A short stretch of β-strand and loop poses a mixed chemical problem. At this site on YqfC, a sporulation protein from Clostridia, isoleucines and a tyrosine lie among charged and polar residues. A binder has to cover the greasy surface while leaving the polar groups with partners or access to water.

Target sequence: MNLNQHSKNVQQKIAHYLDIPKEIILDLPKITLIGDIQLYIENHRGIIEYTSEKIRIAIAIGELEIGGEKLVIRNITREEMYLDGHIKSVQFNR

Starting binder, a 91-residue helical miniprotein: SKEMEELAEKLAERGVKKLKEKFGYEDWQLNFLKAAMKGPLKELPNLSAQKKFAELFEEYVEEQDEQAPVMEIFKAIDKIYEKAKEAAENQ

Predicted starting complex, target first:
Amino acid sequence: MNLNQHSKNVQQKIAHYLDIPKEIILDLPKITLIGDIQLYIENHRGIIEYTSEKIRIAIAIGELEIGGEKLVIRNITREEMYLDGHIKSVQFNR
Amino acid sequence: SKEMEELAEKLAERGVKKLKEKFGYEDWQLNFLKAAMKGPLKELPNLSAQKKFAELFEEYVEEQDEQAPVMEIFKAIDKIYEKAKEAAENQ
């Protein structure tokens, strides 16, 4: 089982327990923080703004705004993004 | 300033258009690189530095013989930003 398929199976179980339509939860961004130094995102829709203090990312439900210092994208693919730095805030803007 | 924000948008778009015309990057890669340039462009001290950045980036693209991984271009953007910033500070 690859990581993408495993993650989608978990999302379907969460949708069931929270009474959320499966189609909506499968398209939601999945955000993993490792402390305040690393952030991993699945299901992003691209970058809107990128600076060392603020990164704005398009997502299915609006925008994700990451505030901090020395923010840098370590790697990016069509669906995934890896961010390093000193993360001070994670805010969802609808 | 609004003028610098507008020029940053224009210059970032121009730079990724040159990449698209020369190489086969996908739209998501070009969008990432455009955003990666707009931030540094807005942080440069003046319009002259912004234009120097664009000149250096476009020269970088012209010098490439093969399509580089998008993360290699991303790292080159950081170096080009520093060169453009230094040029403005020495004027």
């Amino acid at each position: 089982m690859n990581l993408n398929q495993h993650s989608k199976n978990v999302q379907q179980k969460i949708a069931h327990y929270l009474d959320i339509p499966k189609e909506i939860i499968l398209d939601l961004p999945k955000i993993t923080l490792i402390g305040d130094i690393q952030l991993y995102i699945e299901n992003h829709r691209g970058i809107i703004e990128y600076t060392s203090e603020k990164i704005r990312i398009a997502i299915a439900i609006g925008e994700l705004e990451i505030g901090g210092e020395k923010l840098v994208i370590r790697n990016i693919t069509r669906e995934e993004m890896y961010l390093d730095g000193h993360i001070k805030s994670v805010q969802f803007n609808r | 300033s609004k003028e610098m924000e507008e020029l940053a948008e224009k210059l970032a778009e121009r730079g990724v258009k040159k990449l698209k015309e020369k190489f086969g990057y996908e739209d998501w890669q070009l969008n990432f690189l455009k955003a990666a340039m707009k931030g540094p462009l807005k942080e440069l001290p003046n319009l002259s530095a912004q234009k120097k950045f664009a000149e250096l980036f476009e020269e970088y693209v012209e010098e490439q013989d093969e399509q580089a991984p998008v993360m290699e271009i991303f790292k080159a953007i950081d170096k080009i930003y520093e060169k453009a910033k230094e040029a403005a500070e020495n004027q």

All structures and binding outcomes here are computed rather than measured.

In the starting model, binder helix 2 sets W28, F32 and A35 against the target, helix 4 adds M71 and F74, and the loop residue E26 pairs with target R78. Every substitution is in the binder. Each variant is compared with the template, meaning the best design so far.

## Variant 1: A35K

Is A35K positive, negative or null for affinity?

Prediction: Negative. The starting design remains the template.

Binder A35, in helix 2, rests its methyl group against target I47. With lysine, the model finds no reliable binding arrangement. A long, charged side chain probably suits this nonpolar contact poorly, since burying it means stripping away its water.

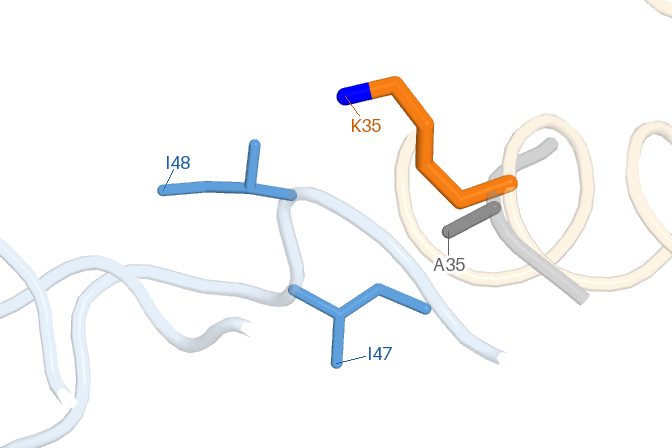
A35K near target I47 and I48, with the old side chain in gray, the new one in orange and target residues in blue. Only one of the repeated predictions is pictured each time, with dashes for its possible hydrogen bonds; only those that persist from model to model count as bonds in the text.

## Variant 2: A35W

Would dropping A35W from the panel mean missing a better binder?

Prediction: No, drop it; binding declines sharply.

Tryptophan offers target I47 far more nonpolar surface than alanine does, yet the complex cannot be modelled with confidence. The large, rigid indole probably has no room between helix 2 and the target.

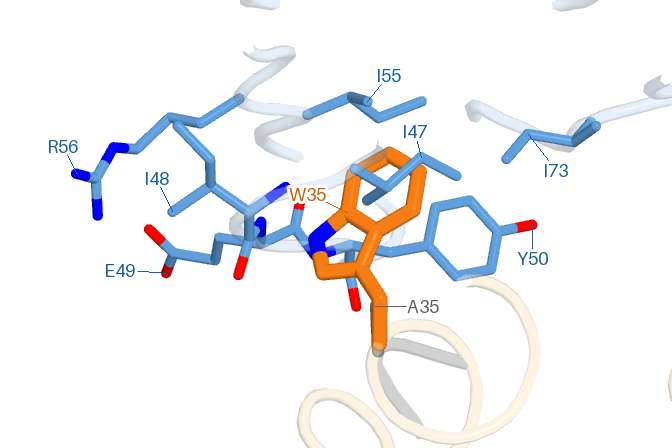
A35W laid onto the template's pose, with target residues including I47, I48, E49 and Y50.

## Variant 3: E26F

Does E26F improve binding to the target?

Prediction: No, it makes binding much worse.

Binder E26 reaches from its loop to form a salt bridge with target R78. Phenylalanine removes the negative charge, and the binder's placement becomes uncertain. Aromatic rings can stack against arginine, but that apparently cannot replace the charge pair here.

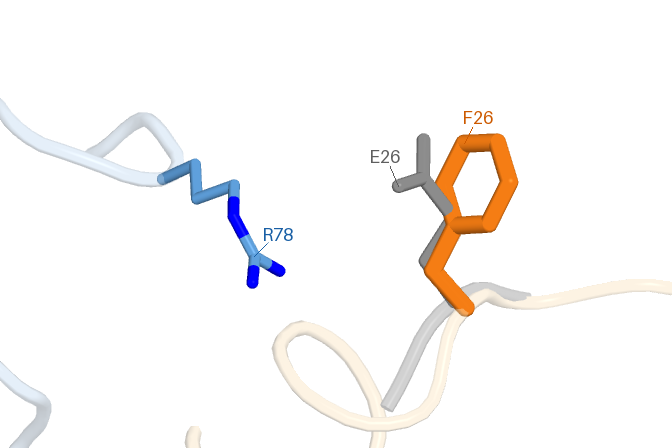
E26F beside target R78.

## Variant 4: E26D

Should E26D be considered a gain-of-binding variant?

Prediction: No, it loses binding, and the template keeps E26.

Aspartate preserves the charge but is a methylene shorter. No dependable pose emerges, which suggests that the salt bridge to target R78 needs glutamate's reach as well as its charge.

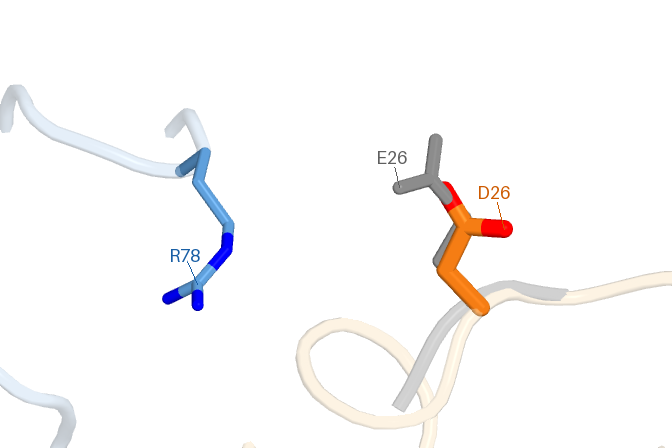
E26D next to target R78.

## Variant 5: W28L

How does W28L rate for affinity: positive, negative or null?

Prediction: Strongly negative, so W28 stays.

Binder W28, early in helix 2, lies across target I76, T77 and R78, where a strand runs into a loop. Leucine gives no convincing complex. It is hydrophobic too, but probably too small to replace the indole's broad, flat face.

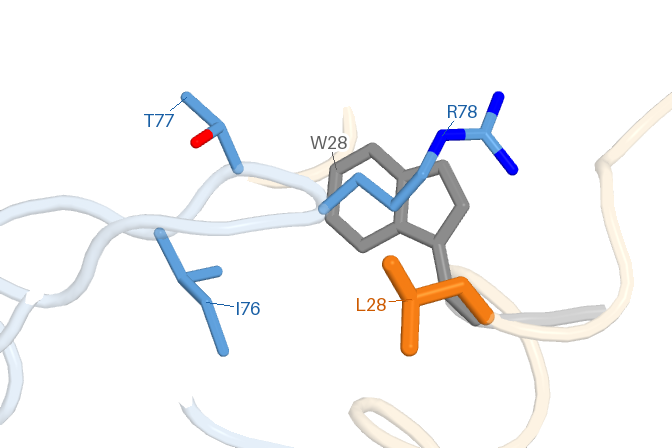
W28L superimposed on the template's pose, with target I76, T77 and R78.

## Variant 6: A36G

Would leaving out A36G mean overlooking a better binder?

Prediction: No, it binds about the same, and the template is unchanged.

Binder A36 in helix 2 only grazes target Y50, and glycine does likewise. The methyl group seems to add little to the interface in this template.

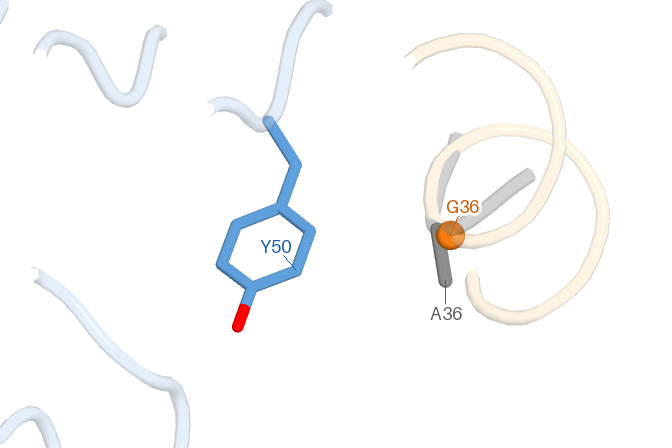
A36G near target Y50.

## Variant 7: E43Q

Does E43Q strengthen binding?

Prediction: No, it is roughly neutral and is not carried forward.

Binder E43, further along helix 2, sits near the like-charged target E53. Glutamine removes that charge and just brushes target T51 and E53. The repulsion may have been weak to begin with, perhaps because water screens it.

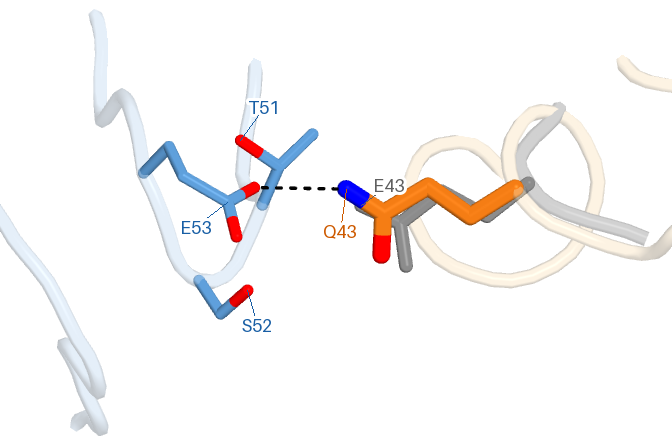
E43Q with target T51, S52 and E53.

## Variant 8: G39L

Does G39L count as a gain-of-binding variant?

Prediction: No, it loses a great deal of binding and is set aside.

Binder G39 lets helix 2 skim target Y50 and T51. With leucine, the model cannot place the binder reliably. A light contact at glycine need not signal space to fill, because the backbone may already be too close to admit a side chain.

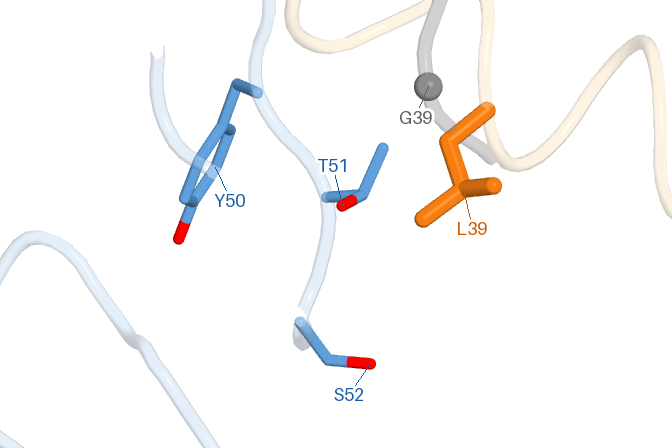
G39L facing target Y50, T51 and S52.

## Variant 9: M71I

Is the effect of M71I on affinity positive, negative or null?

Prediction: Negative, by a large margin. M71 stays.

Binder M71 in helix 4 lies against target N75. Isoleucine is similar in volume but leaves the pose in doubt. Its shorter chain, branched at the β-carbon, probably cannot follow the surface as flexible methionine does.

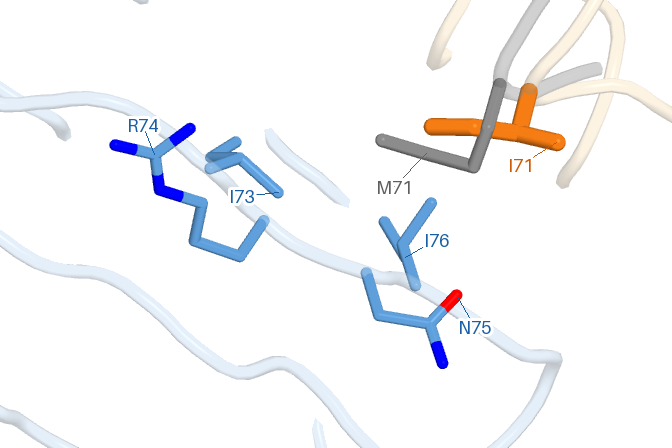
M71I with target I73, R74, N75 and I76.

## Variant 10: A35V

Would dropping A35V mean missing a better binder?

Prediction: Yes, keep it; it binds far better and becomes the template.

Where binder A35 meets only target I47, valine nestles against I47, I48, E49 and Y50. Its compact, nonpolar branches appear to fill space that alanine leaves empty, without lysine's charge or tryptophan's bulk. The close approach of binder E43 to target E53 also disappears, though E43Q suggests that this alone matters little.

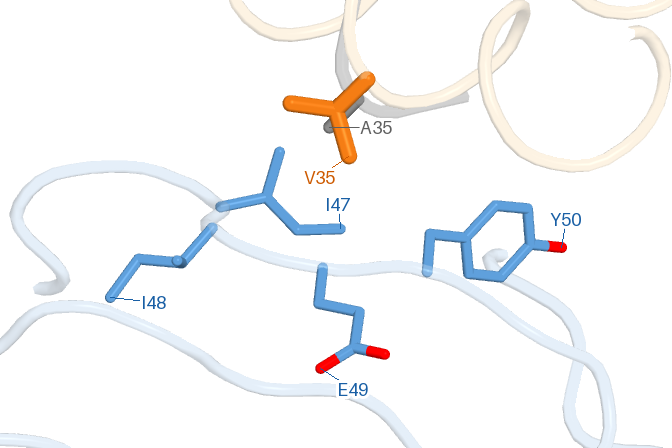
A35V alongside target I47, I48, E49 and Y50.

## Variant 11: V35L

Does V35L improve binding to the target?

Prediction: No, it makes binding much worse. The template keeps V35.

Leucine retains valine's contacts with target I47 and I48 but loses E49 and Y50. It is longer and branches farther from the backbone, so it may hold the helix away from the strand. Shape seems to matter as much as hydrophobicity here.

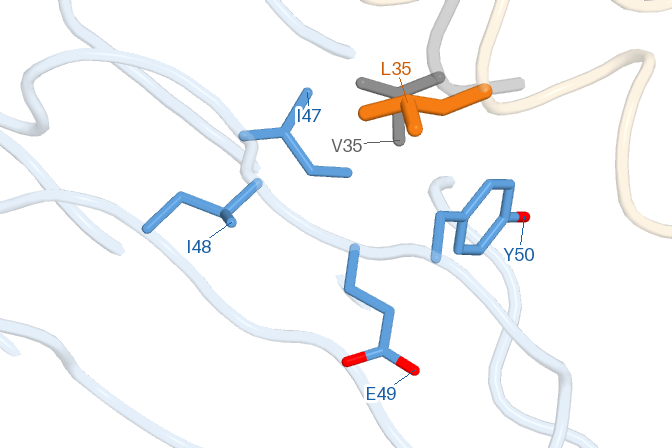
V35L alongside target I47, I48, E49 and Y50.

## Variant 12: P40M

Should P40M be classed as a gain-of-binding variant?

Prediction: Yes, it gains binding. The template becomes A35V/P40M.

Binder P40 has no consistent target contact, and methionine only brushes target Y50. The larger changes are nearby: binder A36 now presses on target Y50, binder K42 forms a salt bridge with target E49, and binder E43 hydrogen-bonds to the backbone of target S52. Proline lacks the amide hydrogen that a regular helix uses, so replacing it may let this part of helix 2 settle against the target.

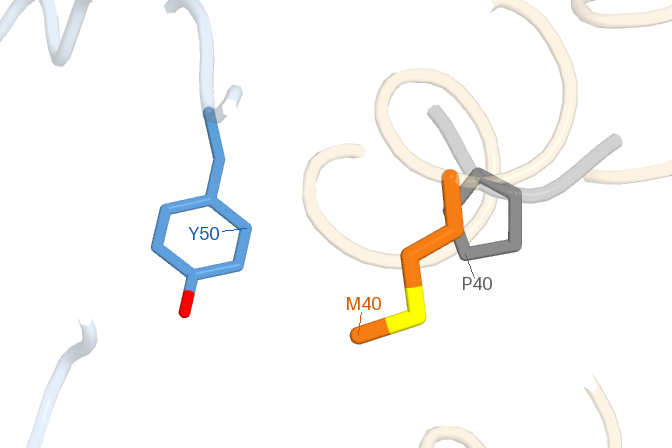
P40M near target Y50.

## Variant 13: A36V

Where does A36V fall for affinity: positive, negative or null?

Prediction: Null, most likely, so A36 stays.

Alanine and valine both rest on target Y50, while binder F74 trades its contact with target I73 for one with V72. Together with the earlier glycine result, this suggests that position 36 tolerates small side chains without much preference.

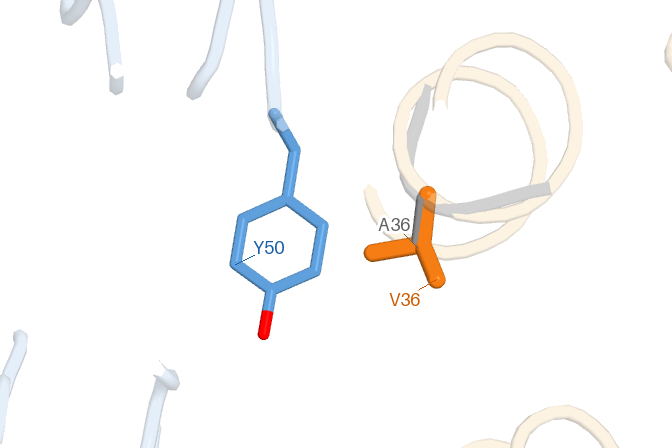
A36V beside target Y50.

## Variant 14: E43D

Would omitting E43D from the panel cost a better binder?

Prediction: No, it binds about the same. E43 is retained.

In this template, binder E43 hydrogen-bonds to target S52, including its backbone. The shorter aspartate makes no lasting contact. Binder K42 also loses its salt bridge to target E49, and binder F74 its contact with target I73. The neutral outcome is not explained by these losses, and suggests that such contacts contribute little.

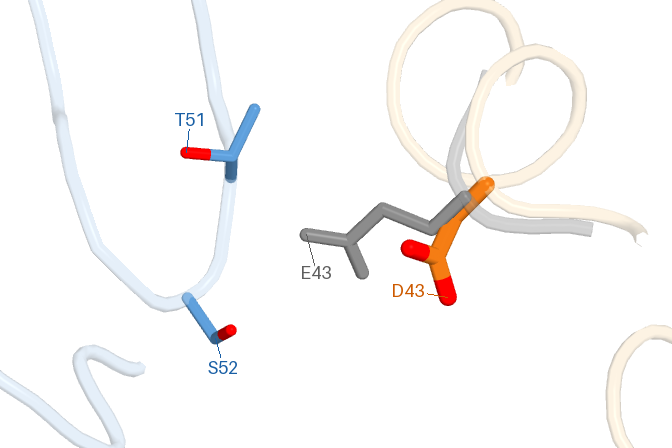
E43D with target T51 and S52.

## Variant 15: W28Y

Does W28Y make binding stronger?

Prediction: No, it makes binding far weaker and is discarded.

Tyrosine keeps tryptophan's contacts with target T77 and R78 but misses I76. The binder's K42 salt bridge and its F74 contact with target I73 also go. Since E43D loses those at little predicted cost, the smaller ring's failure to cover target I76 is the likelier cause.

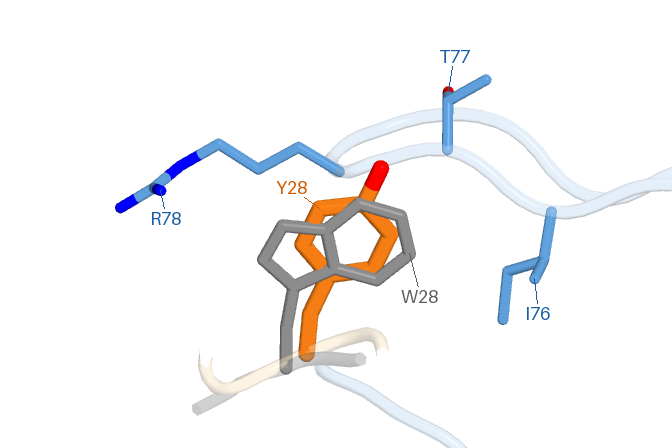
W28Y with target I76, T77 and R78.

## Variant 16: Y81R

Should Y81R be considered a gain-of-binding variant?

Prediction: Yes, it gains binding. The template becomes A35V/P40M/Y81R.

Neither tyrosine nor arginine at this helix 4 position makes a persistent contact with the target, so the contacts do not explain the result. An effect on the binder's own helix or surface charge is possible but untested.

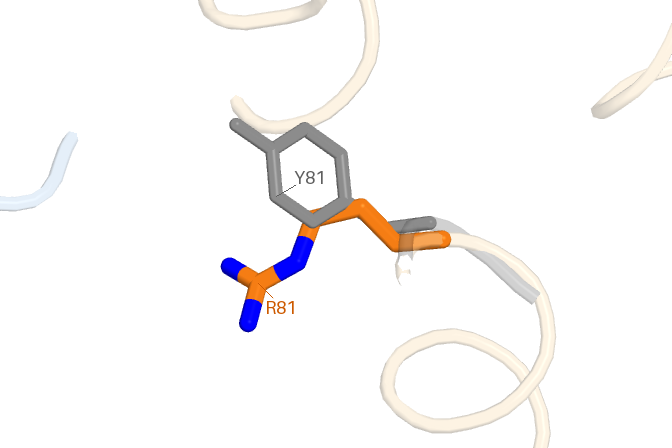
Y81R, with no target residue close enough to be drawn.

## Variant 17: W28Q

Is W28Q positive, negative or null for affinity?

Prediction: Strongly negative. The template keeps W28.

Glutamine lies against target R78 and hydrogen-bonds to its backbone, but gives up tryptophan's contacts with target I76 and T77. The new bond apparently cannot repay the lost packing. As with leucine and tyrosine, the side chain seems too small to cover this patch.

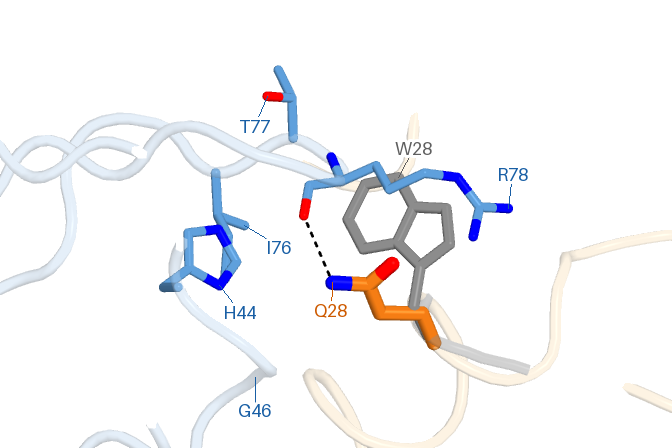
W28Q with target residues including I76, T77 and R78.

## Variant 18: N31W

Would passing over N31W mean missing a better binder?

Prediction: No, it binds about the same, and N31 stays.

Binder N31 in helix 2 hydrogen-bonds to the backbone of target I47, and tryptophan does too. Both side chains carry an NH donor, which may explain why such different shapes are interchangeable. The added bulk brings no evident benefit.

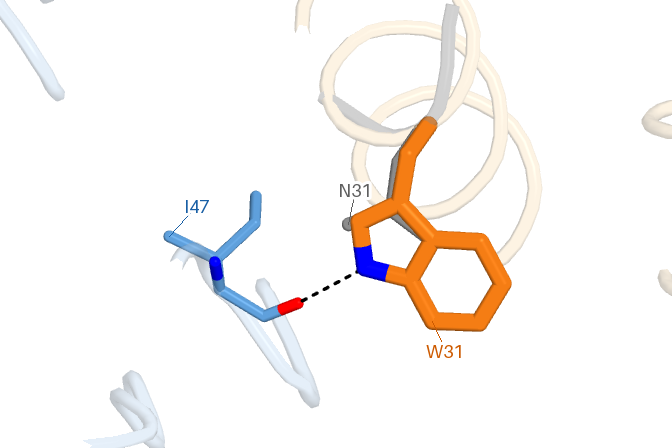
N31W next to target I47.

## Variant 19: G39A

Does G39A improve binding to the target?

Prediction: No, it makes binding much worse, so G39 remains.

Glycine lightly touches target Y50 and T51, whereas alanine sits firmly on Y50. Meanwhile, binder K42 loses its salt bridge to target E49, and binder E43 loses its packing on target T51 and its bond to the S52 backbone. Taken with G39L, this suggests that even a methyl group wedges the helix away from the target.

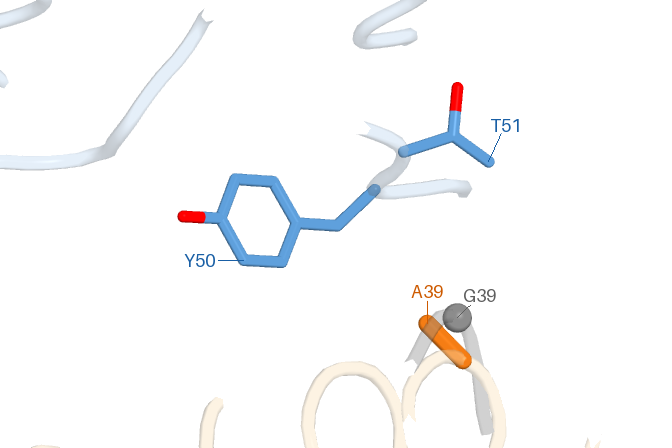
G39A facing target Y50 and T51.

## What this target wants from a binder

The best design overall is A35V/P40M/Y81R. It is predicted to bind far better than the starting design, and its interface is modelled with confidence.

Final sequence: SKEMEELAEKLAERGVKKLKEKFGYEDWQLNFLKVAMKGMLKELPNLSAQKKFAELFEEYVEEQDEQAPVMEIFKAIDKIREKAKEAAENQ

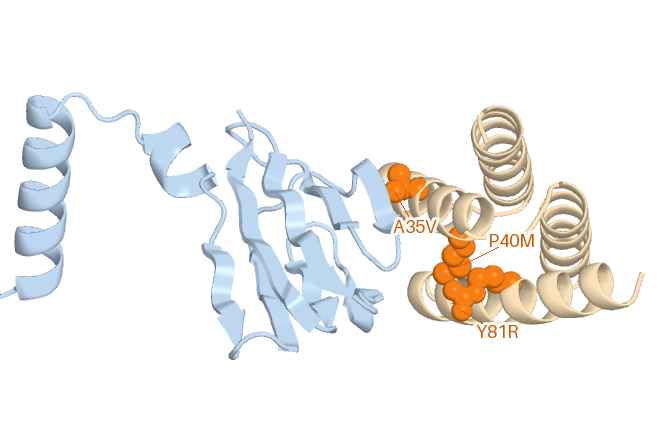
The whole final complex, with the target in pale blue, the binder in pale orange and the side chains that differ from the start as orange spheres.

The predictions favor a closely fitted, mostly nonpolar face on helix 2. Binder position 28 calls for tryptophan's broad ring over target I76, T77 and R78, and position 35 for compact, β-branched valine against target I47, I48 and E49. Position 39 does best as glycine, and methionine is preferred to proline at 40. Outside this helix, the models favor glutamate at 26 to reach target R78, flexible methionine at 71 against target N75 and, for unclear reasons, arginine at 81.

Binder F32 covers target I47, I73 and I76, and binder F74 covers target Y50 and I73, though neither was varied. Binder positions 31, 36 and 43 tolerate the substitutions tried, and the salt bridge from binder K42 to target E49 appears dispensable.

The predictions argue against shortening or neutralizing binder E26, shrinking W28, putting a long or bulky residue at 35, adding a side chain at 39, or introducing β-branching at 71.